# Side-chain requirements of a nanobody against *Vibrio* TorD

The target was *Vibrio* TorD, a chaperone involved in maturation of the molybdoenzyme TorA. The site studied was a largely helical surface with an adjoining loop. All structures and outcomes were computational predictions, not laboratory measurements.

Target sequence: MTFAQLNEQDTQVLLKLCGALFYYHPNQYQSAGLSSIFSNEQNLTLMPVATMLSEFRTADLEALALEYDRLFCGVEEMIAPPWGSAYLDKEAVLFGDSTVAYRHFLDRCGFELNSEQKEPEDHLGLMLMVLSMLVAHQQPQQAKELLEQHMLTWSGYFLNRFHTATQSPAFLALADVTELLLQELCVRFEAKPLTKKDYWHVTQS

Starting nanobody: QVQLVESGGGLVQAEGSLRLSCLVSGDTGDNGAMGWYRQAPGKQREFVARIYSDDWTIYADSVRGRFTISKDNSKKTLYLQMGSLQPEDTAVYYCRLFTKNDYWGQGTQVTVSS

Computed backbone of the complex, before any changes:
Amino acid sequence: MTFAQLNEQDTQVLLKLCGALFYYHPNQYQSAGLSSIFSNEQNLTLMPVATMLSEFRTADLEALALEYDRLFCGVEEMIAPPWGSAYLDKEAVLFGDSTVAYRHFLDRCGFELNSEQKEPEDHLGLMLMVLSMLVAHQQPQQAKELLEQHMLTWSGYFLNRFHTATQSPAFLALADVTELLLQELCVRFEAKPLTKKDYWHVTQS
Amino acid sequence: QVQLVESGGGLVQAEGSLRLSCLVSGDTGDNGAMGWYRQAPGKQREFVARIYSDDWTIYADSVRGRFTISKDNSKKTLYLQMGSLQPEDTAVYYCRLFTKNDYWGQGTQVTVSS
């Protein structure tokens, strides 16, 4: 079985899972319902997905939490910030012009914008969950626009830095699965993202 | 004390082949993913290939179909079989072990002449 053979139900489930694993702190996995998914080796059995689930199931939760903190909760010199504006906007600030454009897209899709939400909407995990909902509700034009205009313009920059920066086999597998899934969806929805300059200059290693 | 030691690099003509080895010594604890990275002069270090504990492999687009990653757990050795080598493959190649700690080798030079 390949990613091209995933039906829409499995596709939206995998998008939601990858989104949740990027977004939630490992200490939230139990309350977010993710821990039970790692223990169930059932129906969705692509080898890359099985590898990812096995890595999260066997990982030390405390080590995952420390790694998440190292990657995403540092104050400065974040190697792979998980927000689109970090890569797409010249000043590399949260809530830049790319974030505003994405918010307009979300409004056109009928998503309510929560002005009191502190997490920027262009967090990769949240965008994957939005894509999951667009797939689940059979919105192929909106899925194409999300991929083409708002996500694939920077997700490659993030994923490339992330899989180099992480020391966790679980997060590494998450990045690999997500990249393969987005490559398939790019083909499936015929997305043609423009090449954008990567403005994030923190590359220390 | 974990150490990763690469070997098998050298000078080779274009279209040639090399096999890199990475010997893992010391107590690594849990087995994790292993991979190869490379750094050409004046460029950033880039991903080449990775193998997970269950033998799932993934390759960079630039090497897919030409390179093969493999491992021999009994010899604690990671391999990279490189075929159809081109001058653009010239780089220092690094072995990496992903465990609870992050380990890198010191690298082995591969030079592909035209």
């Amino acid at each position: 079985m390949t990613f091209a053979q995933l039906n829409e139900q499995d596709t939206q489930v995998l998008l939601k899972l990858c989104g949740a694993l990027f977004y939630y702190h490992p200490n939230q996995y139990q309350s977010a319902g993710l821990s039970s998914i790692f223990s169930n080796e059932q129906n969705l059995t692509l080898m890359p997905v099985a590898t990812m689930l096995s890595e999260f199931r066997t990982a030390d939760l405390e080590a995952l939490a420390l790694e998440y903190d190292r990657l995403f909760c540092g104050v400065e010199e974040m190697i792979a910030p998980p927000w689109g504006s970090a890569y797409l906007d010249k000043e590399a600030v949260l809530f830049g012009d790319s974030t505003v454009a994405y918010r307009h897209f979300l409004d056109r899709c009928g998503f309510e914008l929560n002005s009191e939400q502190k997490e920027p909407e262009d967090h990769l995990g949240l965008m994957l969950m939005v894509l999951s909902m667009l797939v689940a509700h059979q919105q192929p034009q909106q899925a194409k626009e999300l991929l083409e205009q708002h996500m694939l313009t920077w997700s490659g920059y993030f994923l490339n830095r992330f899989h180099t920066a992480t020391q966790s086999p679980a997060f590494l597998a998450l990045a690999d699965v997500t990249e393969l899934l987005l490559q398939e969806l790019c083909v499936r929805f015929e997305a043609k993202p423009l090449t954008k300059k990567d403005y994030w200059h923190v590359t220390q290693s | 004390q974990v150490q990763l030691v690469e070997s098998g690099g050298g000078l080779v003509q274009a279209e040639g082949s090399l096999r890199l080895s990475c010997l893992v010594s010391g107590d690594t604890g849990d087995n994790g993913a292993m991979g190869w990275y490379r750094q050409a002069p004046g460029k950033q270090r880039e991903f080449v290939a990775r193998i997970y504990s269950d033998d799932w492999t993934i390759y960079a687009d630039s090497v897919r179909g030409r390179f093969t990653i493999s491992k021999d757990n009994s010899k604690k050795t990671l391999y990279l079989q490189m075929g159809s080598l081109q001058p653009e493959d010239t780089a220092v190649y690094y072995c990496r072990l992903f465990t609870k700690n992050d380990y890198w080798g010191q690298g082995t030079q591969v030079t592909v002449s035209s």

Residues were numbered sequentially along each chain, without an antibody scheme. Initially, the nanobody's CDR2 lay against target Thr51, Leu172 and Asp176, with its Arg50 forming a salt bridge to the last, while CDR3 met the target between Thr164 and Leu172. Every swap was made in the best nanobody so far, called the parent.

## 1. Positions 53 and 98

Computationally, the design with phenylalanine in place of Ser53 and leucine in place of Phe98 bound far less favorably than the parent. Ser53 in CDR2 had grazed target Glu55, while Phe98 in CDR3 had rested on target Pro169 and Leu172. No reliable pose emerged, and the swaps' effects could not be separated.

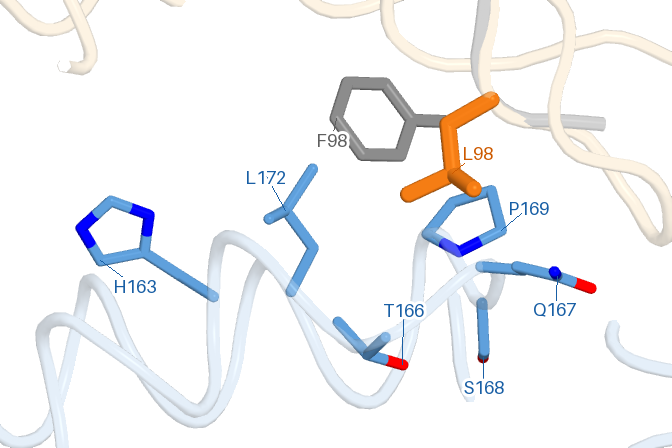
Leucine (orange) in place of Phe98 (gray), overlaid on the parent's pose near target Pro169 and Leu172 (blue). Here and below, any dashes link polar atoms that lie close in one sampled model; the text counts only contacts that most of the models share.

## 2. Positions 52 and 58

Tryptophan in place of Tyr52, with valine in place of Ile58, was predicted to reduce affinity sharply. Tyr52 had packed against target Thr51, Leu172 and Ala173, hydrogen-bonding to Asp176 and the Leu172–Ala173 backbone. Ile58, also in CDR2, had leaned on target Asp176. The placement became uncertain, possibly because tryptophan could not reproduce tyrosine's bonding geometry.

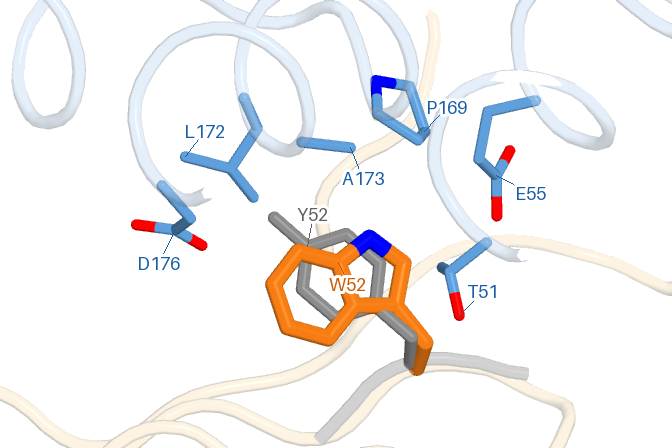
Tryptophan in place of Tyr52, overlaid on the parent's pose near target Leu172, Ala173 and Asp176.

## 3. Positions 52 and 58

With arginine in place of Tyr52 and serine in place of Ile58, the forecast was severely impaired binding. Although arginine could in principle pair with target Asp176, the pair of swaps removed both an aromatic ring and hydrophobic packing beside it, and no dependable pose resulted.

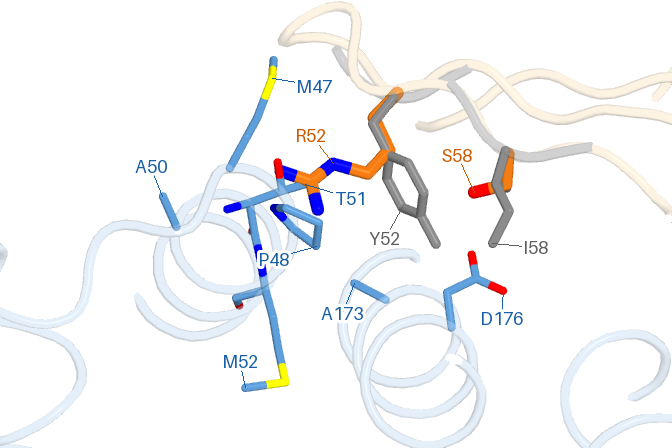
Arginine and serine in place of Tyr52 and Ile58, overlaid on the parent's pose near target Thr51 and Asp176.

## 4. Position 52

In the model, phenylalanine in place of Tyr52 bound much worse than the parent. This swap removed only the hydroxyl, yet left the pose unresolved. Tyrosine's hydrogen bonds to the target therefore appeared to matter beyond the packing of its ring.

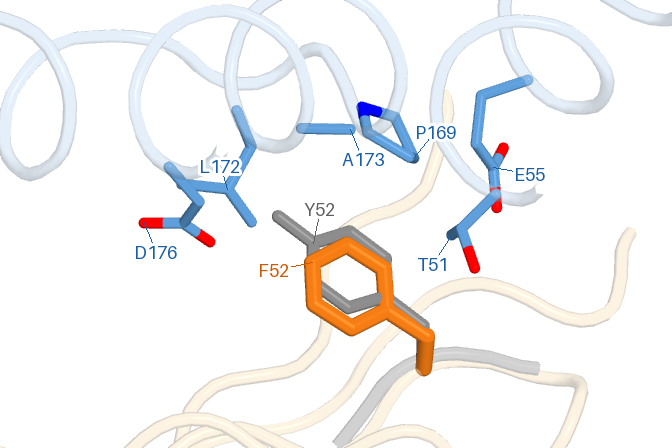
Phenylalanine in place of Tyr52, overlaid on the parent's pose near target Ala173 and Asp176.

## 5. Position 52

Aspartate in place of Tyr52 was classed as strongly affinity-reducing in the prediction. No credible complex emerged. The short carboxylate probably could not reach tyrosine's partners, and may have been repelled by target Glu55 and Asp176.

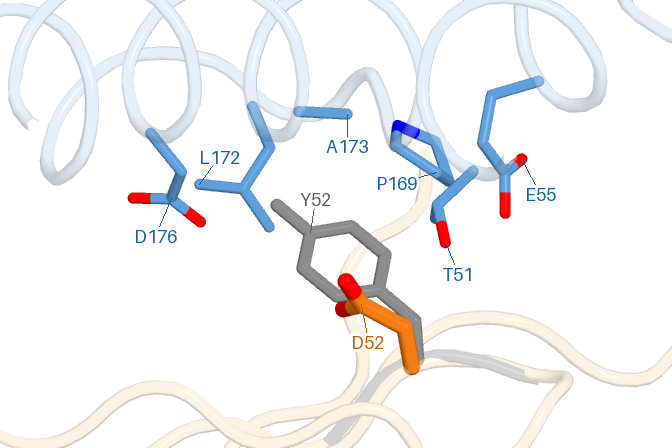
Aspartate in place of Tyr52, overlaid on the parent's pose near target Glu55 and Asp176.

## 6. Positions 54 and 56

When leucine was introduced in place of Asp54 and serine in place of Trp56, predicted binding fell steeply. Asp54 had hydrogen-bonded to target Thr51, and Trp56 had covered target Met47, Pro48, Thr51, Asp176 and Leu180. Leucine offered no polar group and serine little surface, so either CDR2 swap could have left the pose undetermined.

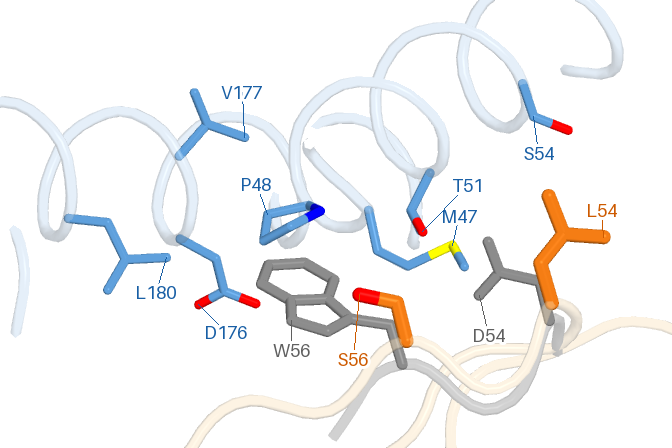
Leucine and serine in place of Asp54 and Trp56, near target Met47, Thr51 and Leu180.

## 7. Position 96

Computationally, the design with serine in place of Arg96 compared very unfavorably with the parent. This CDR3 arginine had hydrogen-bonded to the backbone of target Thr164 and Thr166, where a helix gave way to the loop. Serine was presumably too short to do so, and no convincing pose was found.

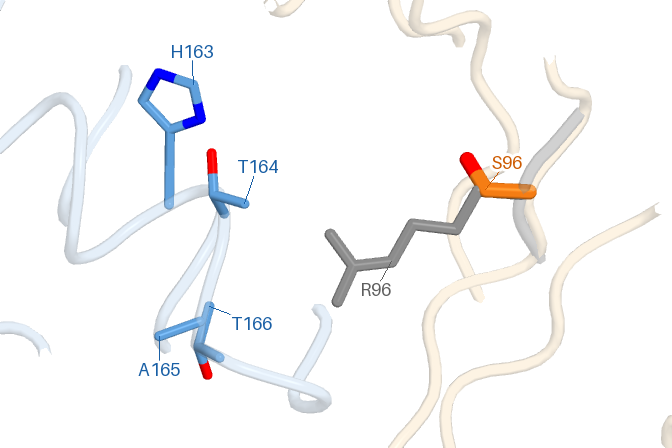
Serine in place of Arg96, overlaid on the parent's pose near target Thr164 and Thr166.

## 8. Position 98

Valine in place of Phe98 was predicted to enhance affinity greatly. Valine retained the packing on target Pro169 and Leu172 and added Gln167 and Ser168. Its compact, branched shape probably let CDR3 settle closer to the target loop. This design became the parent.

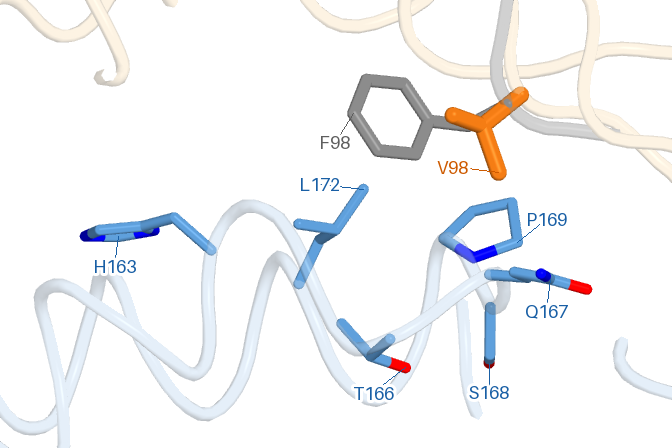
Valine in place of Phe98, near target Gln167, Ser168, Pro169 and Leu172.

## 9. Positions 58 and 99

With valine in place of Ile58 and serine in place of Thr99, the computed verdict was improved binding. Valine kept isoleucine's contact with target Asp176 but lost Leu180, while the nanobody's Trp56 gained target Val177. Serine in CDR3, like threonine, only brushed target Gln167 and Pro169. Neither swap could be credited alone, and both were carried forward.

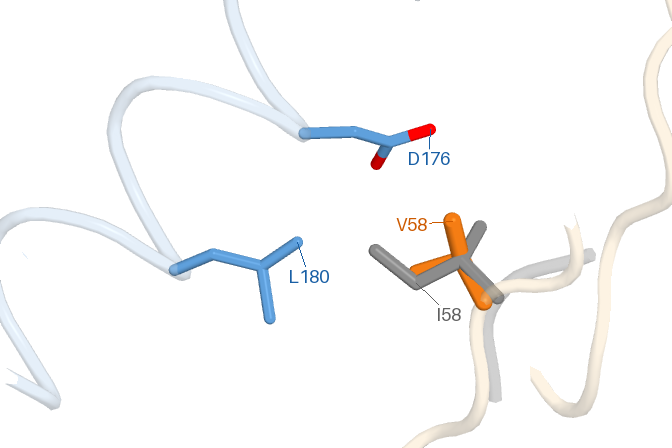
Valine in place of Ile58, near target Asp176 and Leu180.

## 10. Positions 54 and 99

In the model, glutamine in place of Asp54 with methionine in place of Ser99 bound far worse than the parent. Neither longer side chain held a lasting contact, so position 54's bond to target Thr51 disappeared. The nanobody shifted, also breaking hydrogen bonds from its Asn31 to target Thr58 and from its framework Tyr37 to the target His163 backbone.

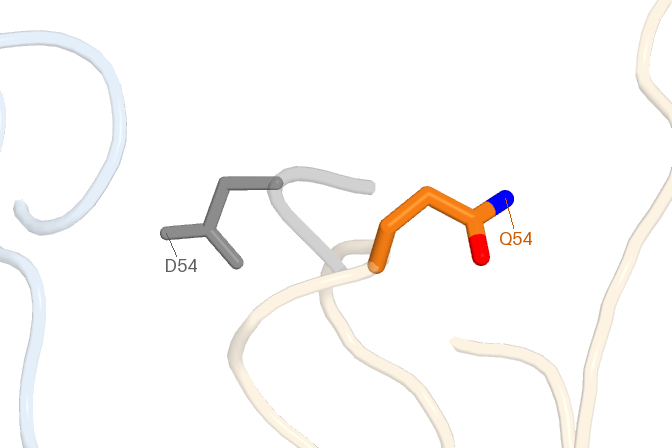
Glutamine in place of Asp54, with the parent overlaid on the new pose and no target residue close enough to draw.

## 11. Position 52

Tryptophan in place of Tyr52, now alone, was predicted to be strongly affinity-reducing. Again no trustworthy pose appeared. The larger ring probably could not fit between target Thr51 and Ala173 while preserving tyrosine's hydrogen bonds. This suggested that tryptophan had also been the liability in design 2.

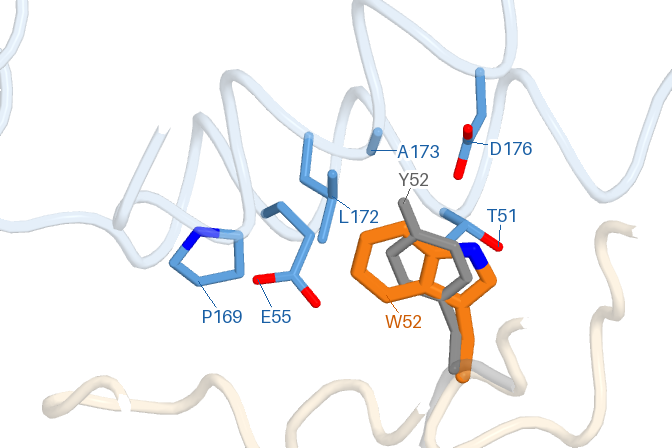
Tryptophan in place of Tyr52, overlaid on the parent's pose near target Thr51, Ala173 and Asp176.

## 12. Position 32

When asparagine was introduced in place of Gly32, predicted binding weakened. The backbone of this CDR1 glycine had hydrogen-bonded to target Glu55, whereas asparagine made no persistent contact. The nanobody's Tyr37 and Arg96 also lost target Thr164. An added side chain may have hindered CDR1's close approach.

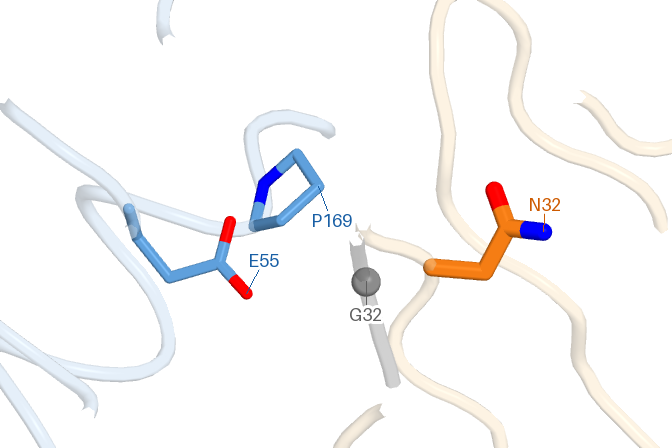
Asparagine in place of Gly32, near target Glu55 and Pro169.

## 13. Positions 31 and 52

Computationally, the design with threonine in place of Asn31 and arginine in place of Tyr52 bound far less well than the parent. Threonine lost the bond to target Thr58. Arginine formed salt bridges with target Glu55 and Asp176 but lacked tyrosine's bonds to the target backbone. The pose moved, costing the nanobody's Asp54, Trp56 and Arg96 contacts too. Charge pairing apparently could not offset these losses.

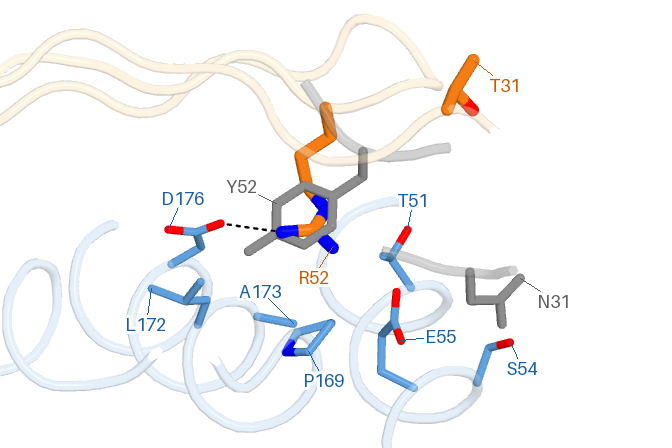
Threonine and arginine in place of Asn31 and Tyr52, near target Thr51, Glu55 and Asp176.

## 14. Positions 55 and 56

Glycine in place of both Asp55 and Trp56 was predicted to lower affinity. Position 55 lost its faint contact with target Met47, and tryptophan's broad packing shrank to a graze of that residue, probably the greater cost. The nanobody's Tyr37 gained packing on target His163, but its Asn31 lost target Thr58.

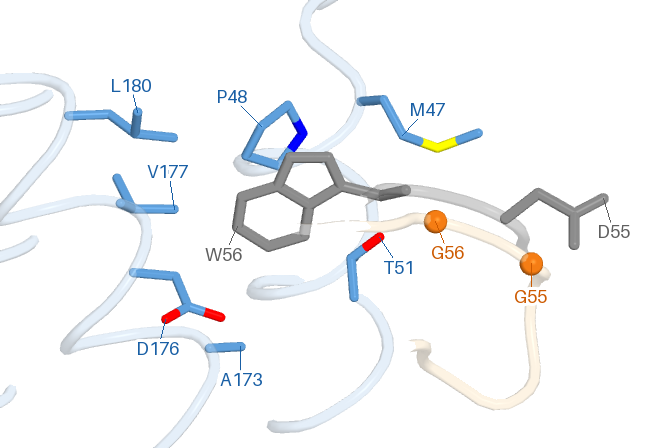
Glycines in place of Asp55 and Trp56, near target Met47, Pro48 and Val177.

## 15. Positions 52 and 99

With methionine in place of Tyr52 and aspartate in place of Ser99, the forecast was greatly impaired binding. No reliable pose remained. Methionine's inability to supply tyrosine's hydrogen bonds was a plausible cause, although the new charge near target Gln167 and Pro169 may have contributed.

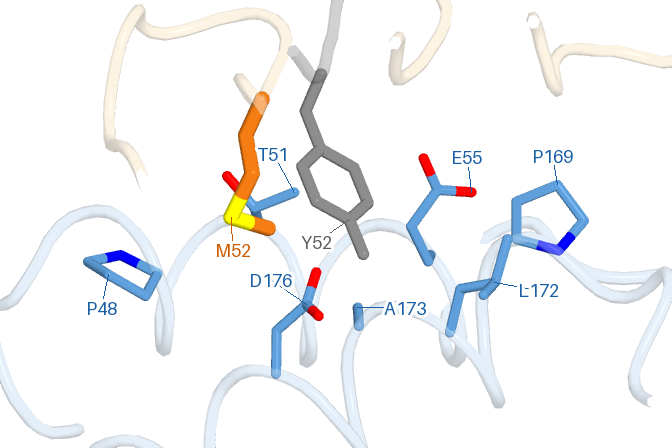
Methionine in place of Tyr52, near target Leu172, Ala173 and Asp176.

## 16. Position 96

In the model, valine in place of Arg96 bound much less favorably than the parent. Arginine had bonded to the backbone of target His163, Thr164 and Thr166. Valine, like serine, left the placement uncertain, suggesting a need for a long hydrogen-bond donor.

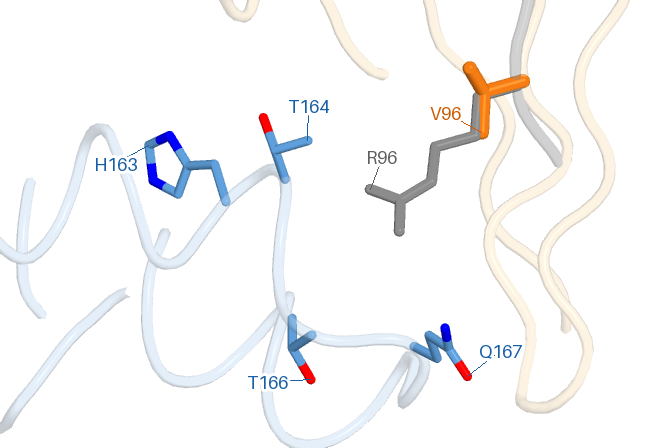
Valine in place of Arg96, overlaid on the parent's pose near target His163, Thr164 and Thr166.

## 17. Position 32

Glutamate in place of Gly32 was predicted to reduce affinity severely. The bond to target Glu55 vanished and the nanobody moved, leaving glutamate just touching target Val93 and Leu94. Its Trp56 lost target Val177, and its Arg96 lost target Thr164. Repulsion from target Glu55 may have compounded the crowding inferred for asparagine.

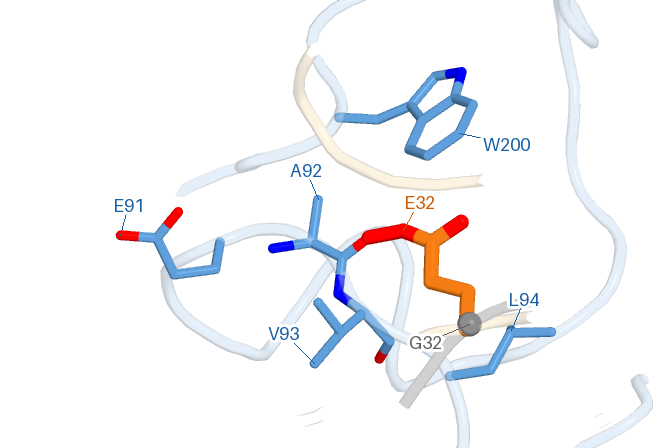
Glutamate in place of Gly32 near target Val93 and Leu94, with the parent overlaid on the new pose.

## What the predictions favored

Design 9 was best overall, carrying valine in place of both Ile58 and Phe98, and serine in place of Thr99. Its interface was confidently modelled, and its predicted binding far exceeded that of the starting nanobody.

Final nanobody: QVQLVESGGGLVQAEGSLRLSCLVSGDTGDNGAMGWYRQAPGKQREFVARIYSDDWTVYADSVRGRFTISKDNSKKTLYLQMGSLQPEDTAVYYCRLVSKNDYWGQGTQVTVSS

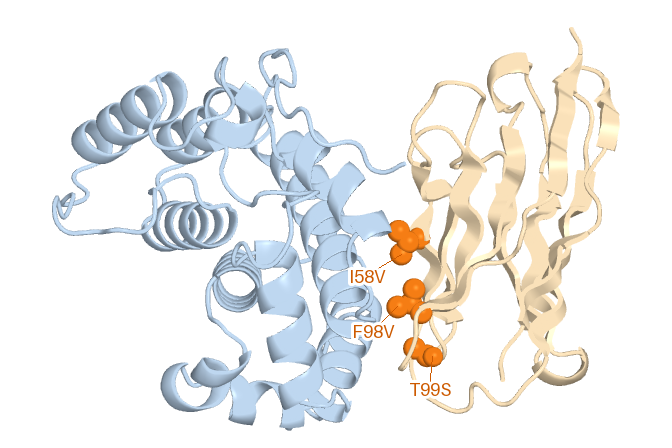
The final complex, with TorD pale blue, the nanobody pale orange and side chains differing from the start as orange spheres.

The predictions favored a nanobody anchored by Tyr52, whose hydroxyl-bearing ring suited target Leu172, Ala173 and Asp176, and by Arg96, long enough to reach the target backbone from His163 to Thr166. Compact, hydrophobic valine at position 98 suited the target around Pro169, and glycine at position 32 suited the approach to target Glu55.

Less direct evidence, from paired swaps, supported a broad aromatic at position 56 over target Met47 and Pro48, and short polar residues at positions 31 and 54 facing target Thr58 and Thr51. Valine at position 58 and serine at position 99 helped as a pair, while the Arg50 salt bridge went untested. The predictions argued against replacing Tyr52, even conservatively, shortening Arg96, or adding a side chain at position 32, especially an acidic one.